Designing a minibinder against a DUF2267 domain-containing protein

The target is a DUF2267 domain-containing protein from Hyphomicrobiales.

Target sequence: MAQLRMFAEEAPPPPAATVDPERVRRKLAAFLAEVRESGAQGLSLERRRLIETVVPQMTRWLPKDEAERTRKAFSEALAA

Starting binder, a minibinder of 82 residues: MSEEEEFEEVKRIGEEMLNKFQEAIKGKSKKEMIKEAKKSFLEMLKVIEEKRDELSPSARRLLKLILLEQSMFILKSILASQ

Predicted structure:
């Protein structure tokens, strides 16, 4: 009898199915590698704008702390 | 409209569509999420056509690239999940 544990946190139901965060991470890593290898000056204006738009969108599928770190890494890479 | 204003409009369109999609898939099964992703893709095609005369050629191309990058990636990621 588990009389001492009044409640495990009554967590909300598990999150519904979601976008696979590992695929999100792999794609973001590929974008970040591209920016680092090219430098901001090596990207066409169109490519830079695409990356600047889609990266924040993709990070919305990740846990908040990871999303923030990722956006910061991109900001730094684009500023270098 | 300036290039910067068009870029901001393109970003706004992408954000709006992502907001709608994320809301639509809350609480959905994988099968239902795939259906929502297909509906979102069709809506994206309609938005691109609706904006054709409102955006410069470069802004239209950027809008297509942004929406396609996101929609293809999202669908692949849903298909790979459990």
């Amino acid at each position: 009898m588990a009389q001492l544990r009044m409640f495990a946190e009554e967590a909300p139901p598990p999150p519904a199915a979601t976008v696979d965060p590992e695929r999100v991470r792999r794609k973001l890593a590929a974008f970040l590698a591209e920016v680092r290898e090219s430098g901001a000056q090596g990207l066409s204006l169109e490519r830079r704008r695409l990356i600047e738009t889609v990266v924040p969108q993709m990070t919305r599928w990740l846990p908040k702390d990871e999303a923030e770190r990722t956006r910061k890494a991109f900001s730094e890479a684009l500023a270098a | 409209m300036s290039e910067e204003e068009e870029f901001e409009e393109v970003k706004r369109i992408g954000e709006e569509m992502l907001n709608k999609f994320q809301e639509a898939i809350k609480g959905k099964s994988k099968k239902e999420m795939i259906k929502e992703a297909k509906k979102s893709f069709l809506e994206m095609l309609k938005v691109i056509e609706e904006k054709r005369d409102e955006l410069s050629p470069s802004a239209r191309r950027l809008l297509k690239l942004i929406l396609l990058e996101q929609s293809m990636f999202i669908l692949k990621s849903i298909l790979a999940s459990q």

Structures and outcomes here are all computed predictions of interface quality; no experiment stands behind them.

Step 1. Problem: Two mutations are made together in the starting design. F7Q changes helix 1, where the binder's Phe7 packs on the target's Arg49. S81L changes the C-terminal tail, where Ser81 only grazes the target's Thr18. What happens to binding?
Solution: The pair is predicted to bind much more weakly, so the starting design remains the running best. Yet Gln7 still packs on Arg49 and adds a hydrogen bond to it, while Leu81 packs on Thr18 and Asp20. The contacts don't explain the drop; losing the aromatic ring at 7 may contribute, but the two mutations can't be separated.

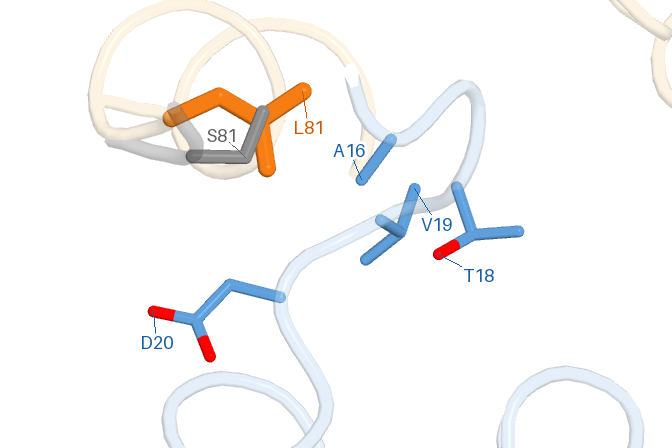
Close-up of S81L, with the old side chain gray, the new one orange and the target's Ala16, Thr18, Val19 and Asp20 blue. The close-ups each come from a single predicted structure, whose polar contacts are dashed; the description keeps to bonds found in a majority of the models.

Step 2. Problem: G27L gives a bulky side chain to the loop after helix 1, where the binder's Gly27 makes slight contact with the target's Ala16. Does the extra bulk help?
Solution: Predicted binding is unchanged, and the mutation is not kept. Leu27 holds no lasting contact with the target, though the binder's Lys76 now packs on the target's Arg23. Probably the larger nonpolar side chain simply finds no surface to cover.

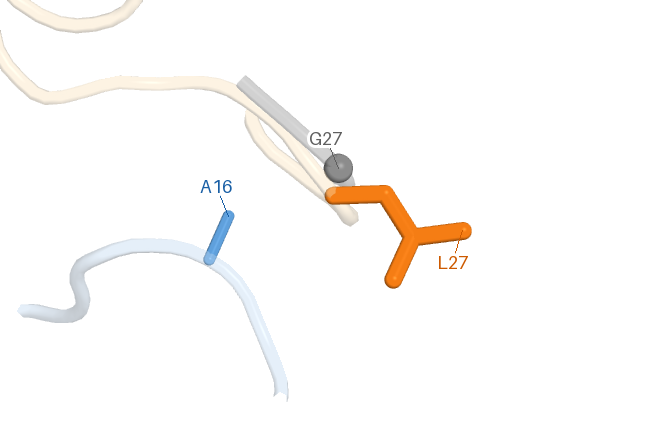
Close-up of G27L beside the target's Ala16.

Step 3. Problem: M33Q swaps a nonpolar side chain for a polar one in helix 2. The binder's Met33 packs on the target's Ala17 and Thr18. Is polarity welcome here?
Solution: Affinity is expected to stay about the same, so the starting design is still the running best. Gln33 keeps its packing on Thr18 and gains a hydrogen bond to it, but loses Ala17. The likely reading is that polar and nonpolar contacts roughly balance at this spot.

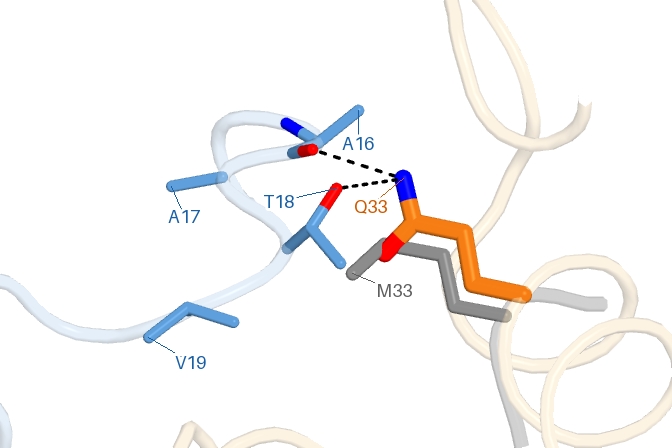
Close-up of M33Q with the target's Ala16, Ala17, Thr18 and Val19.

Step 4. Problem: Two mutations again. F7Y adds a hydroxyl to the ring that packs on the target's Arg49, and I74L reshapes a helix 3 side chain that packs on the target's Trp61. What does the pair do?
Solution: It is predicted to bind more tightly and becomes the running best. Tyr7 still packs on Arg49, and now also hydrogen-bonds to that residue's backbone and to Glu52. Leu74 stays packed on Trp61. A ring that can also hydrogen-bond plausibly suits this polar patch, but the gain belongs to the pair, since neither mutation is tried alone.

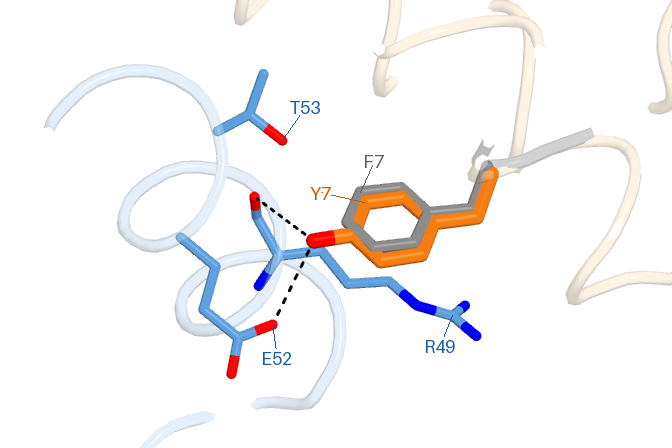
Close-up of F7Y with the target's Arg49, Glu52 and Thr53.

Step 5. Problem: G14S places a small polar side chain in helix 1, where the binder's Gly14 lies close to the target's Gln57 with little real contact. Is a hydroxyl useful there?
Solution: Yes, predicted binding is improved, and G14S joins the running best. Ser14 hydrogen-bonds to Gln57. Nearby, the binder's Glu15 forms a salt bridge with the target's Arg60, while Leu18 gives up its packing on Trp61. The gain probably reflects a polar partner for Gln57 where glycine offers no side chain.

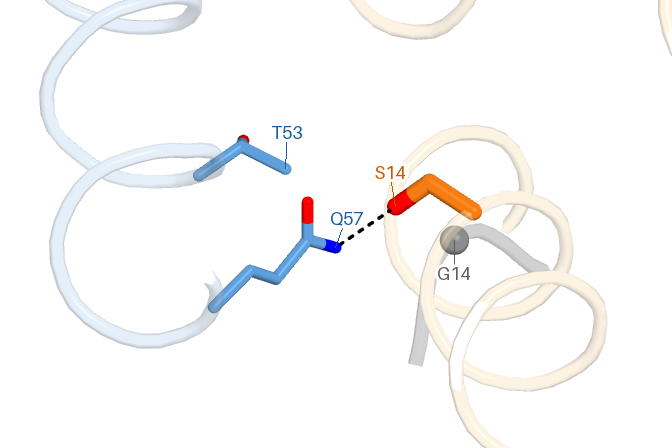
Close-up of G14S with the target's Thr53 and Gln57.

Step 6. Problem: G27L returns, now in the improved background. The binder's Gly27 again has only a marginal contact with the target's Ala16. Does the new context change the answer?
Solution: It does not: predicted binding is unchanged, and the running best keeps its glycine. Leu27 touches Ala16 as lightly as glycine did, which again suggests that there is little here for a large side chain to cover.

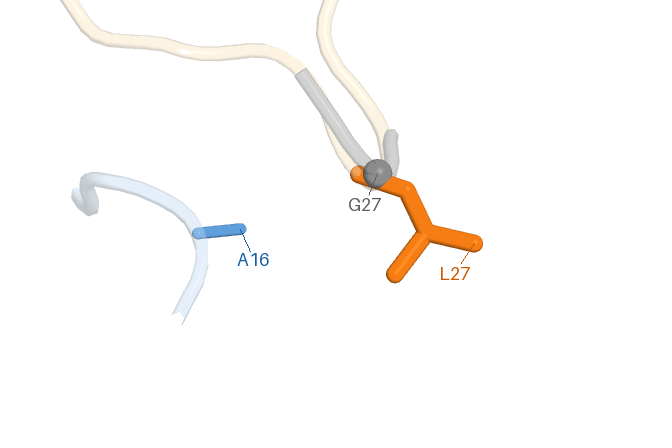
Close-up of G27L and the target's Ala16, in the background that carries G14S.

Step 7. Problem: E3Q removes a charge near the start of helix 1, where the binder's Glu3 lightly touches the target's Arg49. F73H, made with it, alters helix 3, where Phe73 packs on the target's Arg23, Val24, Lys27 and Met58. How does the pair fare?
Solution: Predicted binding is unchanged, and neither mutation is carried forward. Gln3 touches Arg49 as lightly as before. His73 keeps Val24, Lys27 and Met58 but loses Arg23, where the binder's Lys76 now sits, like charge near like. Histidine may be tolerated because it is still aromatic.

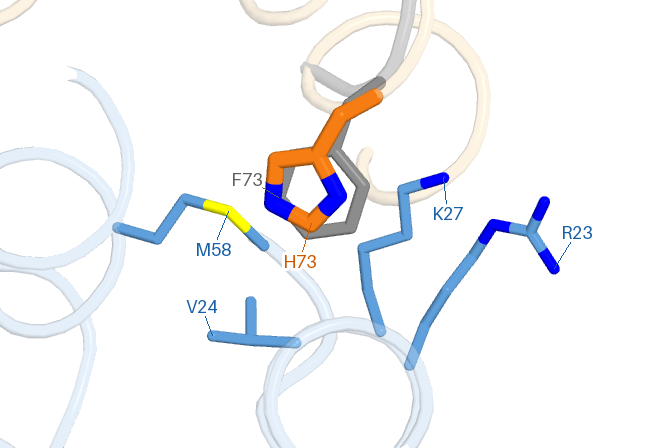
Close-up of F73H with the target's Arg23, Val24, Lys27 and Met58.

Step 8. Problem: A80F puts a large ring near the end of helix 3, where the binder's Ala80 packs on the target's Arg23. Does more surface mean more affinity?
Solution: Not here. Affinity is expected to hold steady, and the running best stays as it was. Phe80 packs on Arg23, just as alanine did, so the added size seems to win no new partner.

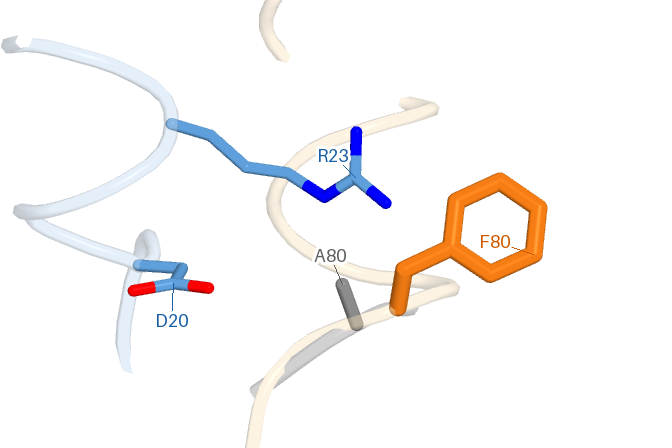
Close-up of A80F with the target's Asp20 and Arg23.

Step 9. Problem: E3Y replaces a charged side chain with an aromatic one. The binder's Glu3 has only a faint contact with the target's Arg49. Can a ring do more?
Solution: Predicted binding is unchanged, so Glu3 stays. Tyr3 packs on the target's Leu45, and the binder's Tyr7 trades its hydrogen bond to Glu52 for one to Thr53. The new nonpolar contact perhaps only offsets what is given up.

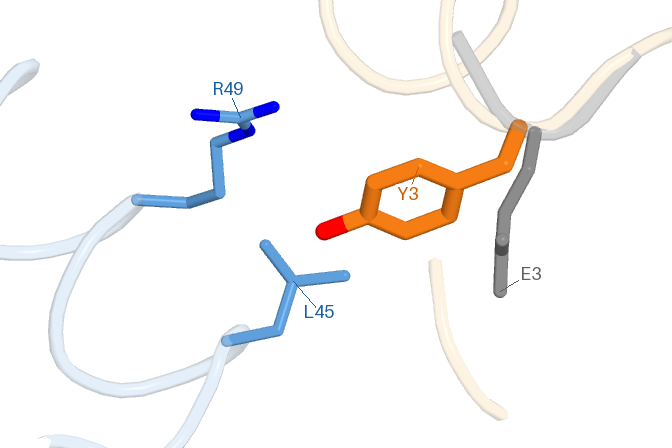
Close-up of E3Y with the target's Leu45 and Arg49.

Step 10. Problem: Q22L makes a helix 1 side chain nonpolar. In the running best, the binder's Gln22 packs on the target's Trp61. Which side chain suits that spot better?
Solution: Leucine, by this prediction: the design is predicted to bind more tightly and becomes the running best. Leu22 still packs on Trp61, though the salt bridge from Glu15 to Arg60 is lost, as is Leu18's packing on Arg60 and Ile66's on Val54. The contact list alone would not foretell a gain; a nonpolar side chain against a large aromatic one is the likely benefit.

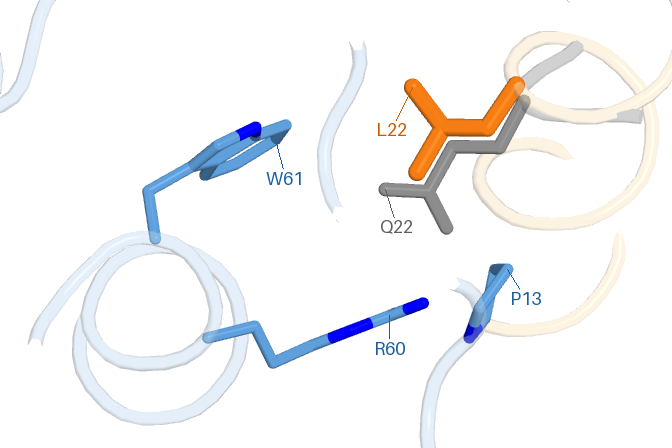
Close-up of Q22L, the old binder laid onto the new pose, with the target's Pro13, Arg60 and Trp61.

Step 11. Problem: L74M exchanges one nonpolar side chain for a longer, more flexible one in helix 3. The binder's Leu74 packs on the target's Trp61. Does methionine serve as well?
Solution: No, it is expected to reduce affinity, and Leu74 stays. Met74 has no lasting contact with the target. Phe73 turns to Trp61 instead, losing Val19, Arg23 and Lys27. Methionine's flexibility may make it a poorer fit against the tryptophan.

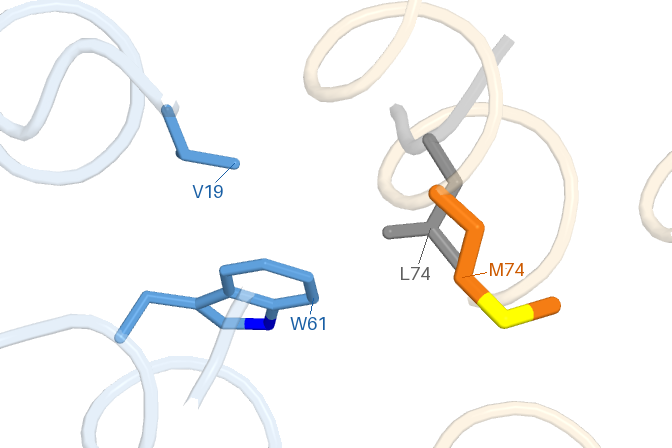
Close-up of L74M with the target's Val19 and Trp61.

Step 12. Problem: Q70F sets a ring in helix 3, where the binder's Gln70 skims the target's Val54, Gln57 and Met58. Is this a place for an aromatic side chain?
Solution: It is tolerated without benefit: predicted binding is unchanged, and glutamine is retained. Phe70 does pack on Val54 and Gln57, so the contacts improve while the prediction does not, and they don't show why.

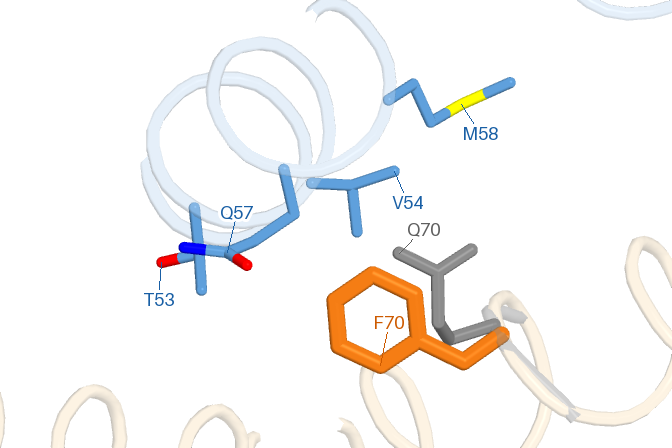
Close-up of Q70F with the target's Thr53, Val54, Gln57 and Met58.

Step 13. Problem: I25M alters the end of helix 1, where the binder's Ile25 now has a weak contact with the target's Ala16. Does this side chain matter?
Solution: Apparently little. Predicted binding is unchanged, and Ile25 remains in the running best. Met25 makes no lasting contact, while the binder's Gln70 now packs on the target's Val54. With so little contact to lose, a neutral result is unsurprising.

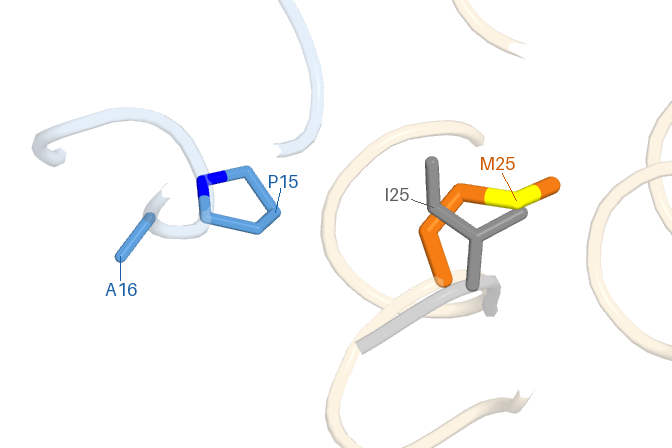
Close-up of I25M with the target's Pro15 and Ala16.

Step 14. Problem: I66S and F73E both make helix 3 more polar. The binder's Ile66 packs on the target's Leu50 and Thr53; Phe73 packs on Val19, Arg23, Val24, Lys27 and Met58. Could a negative charge near Arg23 and Lys27 pay for the lost nonpolar surface?
Solution: The pair is predicted to bind much more weakly and is dropped. Ser66 is left with marginal contacts, and Glu73 packs only on Lys27 and Met58. Loss of nonpolar surface probably outweighs any charge attraction, though the share of each mutation is unknown.

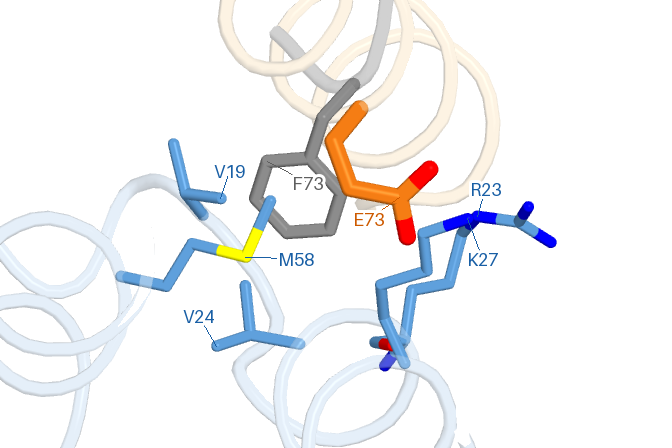
Close-up of F73E with the target's Val19, Arg23, Val24, Lys27 and Met58.

Step 15. Problem: L18G strips a side chain from the middle of helix 1, where the binder's Leu18 packs on the target's Gln57. How much does it contribute?
Solution: Enough to notice: the mutation is predicted to diminish binding, and Leu18 is kept. Gly18 barely reaches Gln57, and Phe73 loses Val19, although Gln70 picks up Val54. The missing nonpolar side chain is the likely cause.

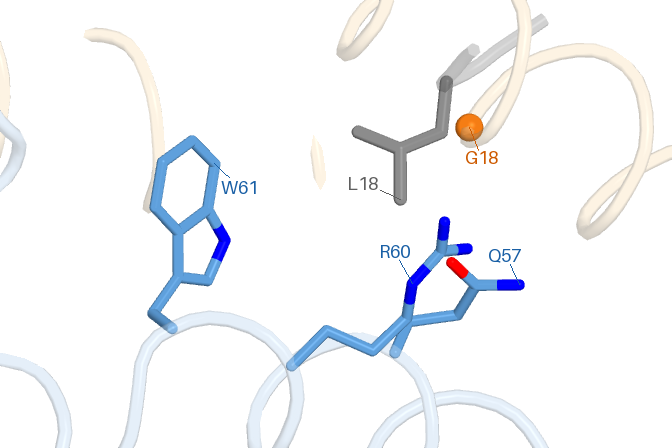
Close-up of L18G with the target's Gln57, Arg60 and Trp61.

Step 16. Problem: I66L keeps size and polarity but changes shape. The binder's Ile66 packs on the target's Leu50 and Thr53. Are the two side chains interchangeable?
Solution: Not by this prediction, which has the mutant binding more weakly; isoleucine stays. Leu66 keeps Thr53 but loses Leu50, even as Tyr7 gains a hydrogen bond to Thr53. Since only the branching differs, side-chain shape is probably what counts.

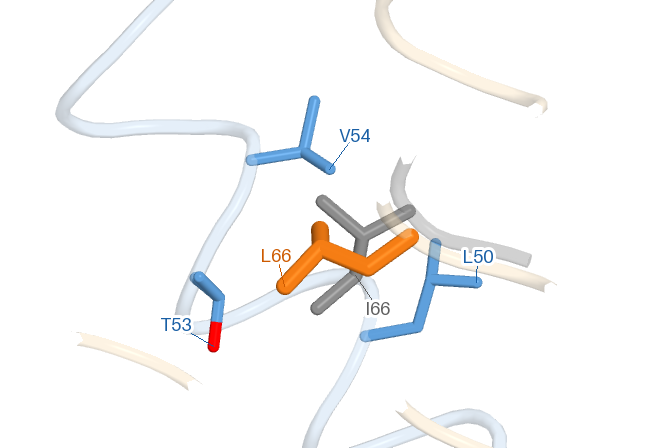
Close-up of I66L with the target's Leu50, Thr53 and Val54.

Step 17. Problem: K26H changes a loop residue, the binder's Lys26, which has no lasting contact with the target. Can histidine find one?
Solution: Hardly: His26 only brushes the target's Pro15. Predicted binding is unchanged, and the running best keeps its lysine. The position likely sits too far from the main contacts to matter much.

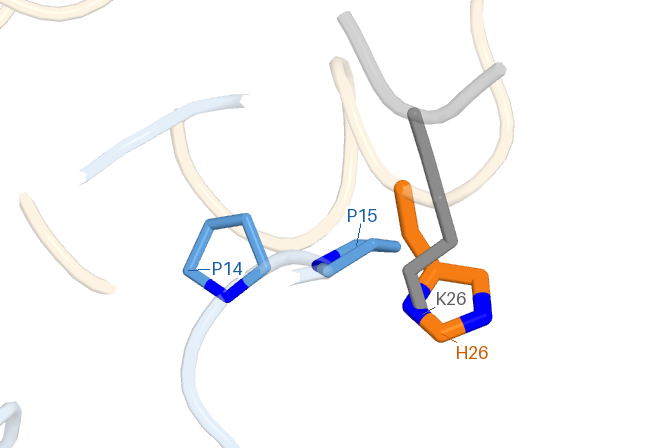
Close-up of K26H with the target's Pro14 and Pro15.

Step 18. Problem: M33E and F73K bring in two charges. The binder's Met33 packs on the target's Thr18, and Phe73 on Val19, Arg23, Val24, Lys27 and Met58. What follows?
Solution: The pair is predicted to bind much more weakly, and neither mutation is kept. The modelled complex is too uncertain for new contacts to be read. One plausible cause is a positive lysine placed near Arg23 and Lys27, but the two mutations are not separated.

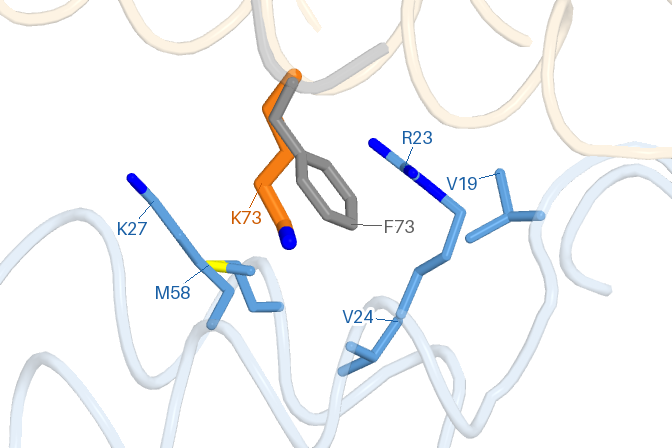
Close-up of F73K, the variant laid onto the earlier design's pose, with the target's Val19, Arg23, Val24, Lys27 and Met58.

The overall best is therefore the design reached in step 10, which carries F7Y, G14S, Q22L and I74L. It is predicted to bind much more tightly than the starting design.

Final binder: MSEEEEYEEVKRISEEMLNKFLEAIKGKSKKEMIKEAKKSFLEMLKVIEEKRDELSPSARRLLKLILLEQSMFLLKSILASQ

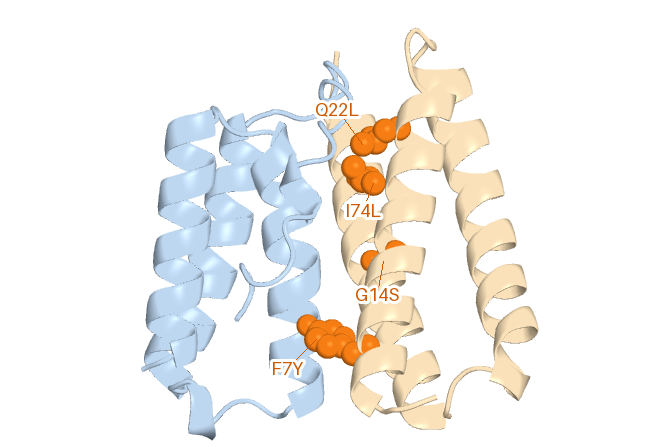
The whole final complex, target pale blue and binder pale orange, with the side chains that differ from the start as orange spheres.

What this target wants from a binder, as far as the predictions go, is a nonpolar face with a few well-placed polar groups. Around the target's Trp61 they favor leucine at 22 and 74; methionine at 74 does worse. Leucine at 18, against Gln57, is worth keeping over glycine. Position 66, facing Leu50 and Thr53, favors isoleucine over even leucine. Position 73 sits among Val19, Arg23, Val24, Lys27 and Met58 and seems to want an aromatic side chain: histidine is tolerated, while glutamate and lysine appear only in pairs that fare much worse.

Polar groups help where a partner waits. Serine at 14 meets Gln57, and tyrosine at 7 meets Arg49 and Glu52, though its benefit is tested only together with I74L. The modelled salt bridges from the binder's Arg61 to Glu46 and Glu69 to Lys27 are sensible to keep, but no step tests them.

Positions 3, 25, 26, 27, 70 and 80 accept the changes tried with little predicted effect, as does 33 with glutamine. What to avoid is charge at 73, loss of nonpolar surface at 18 or 66, and bulk added at the edge in the hope that contact alone will raise affinity.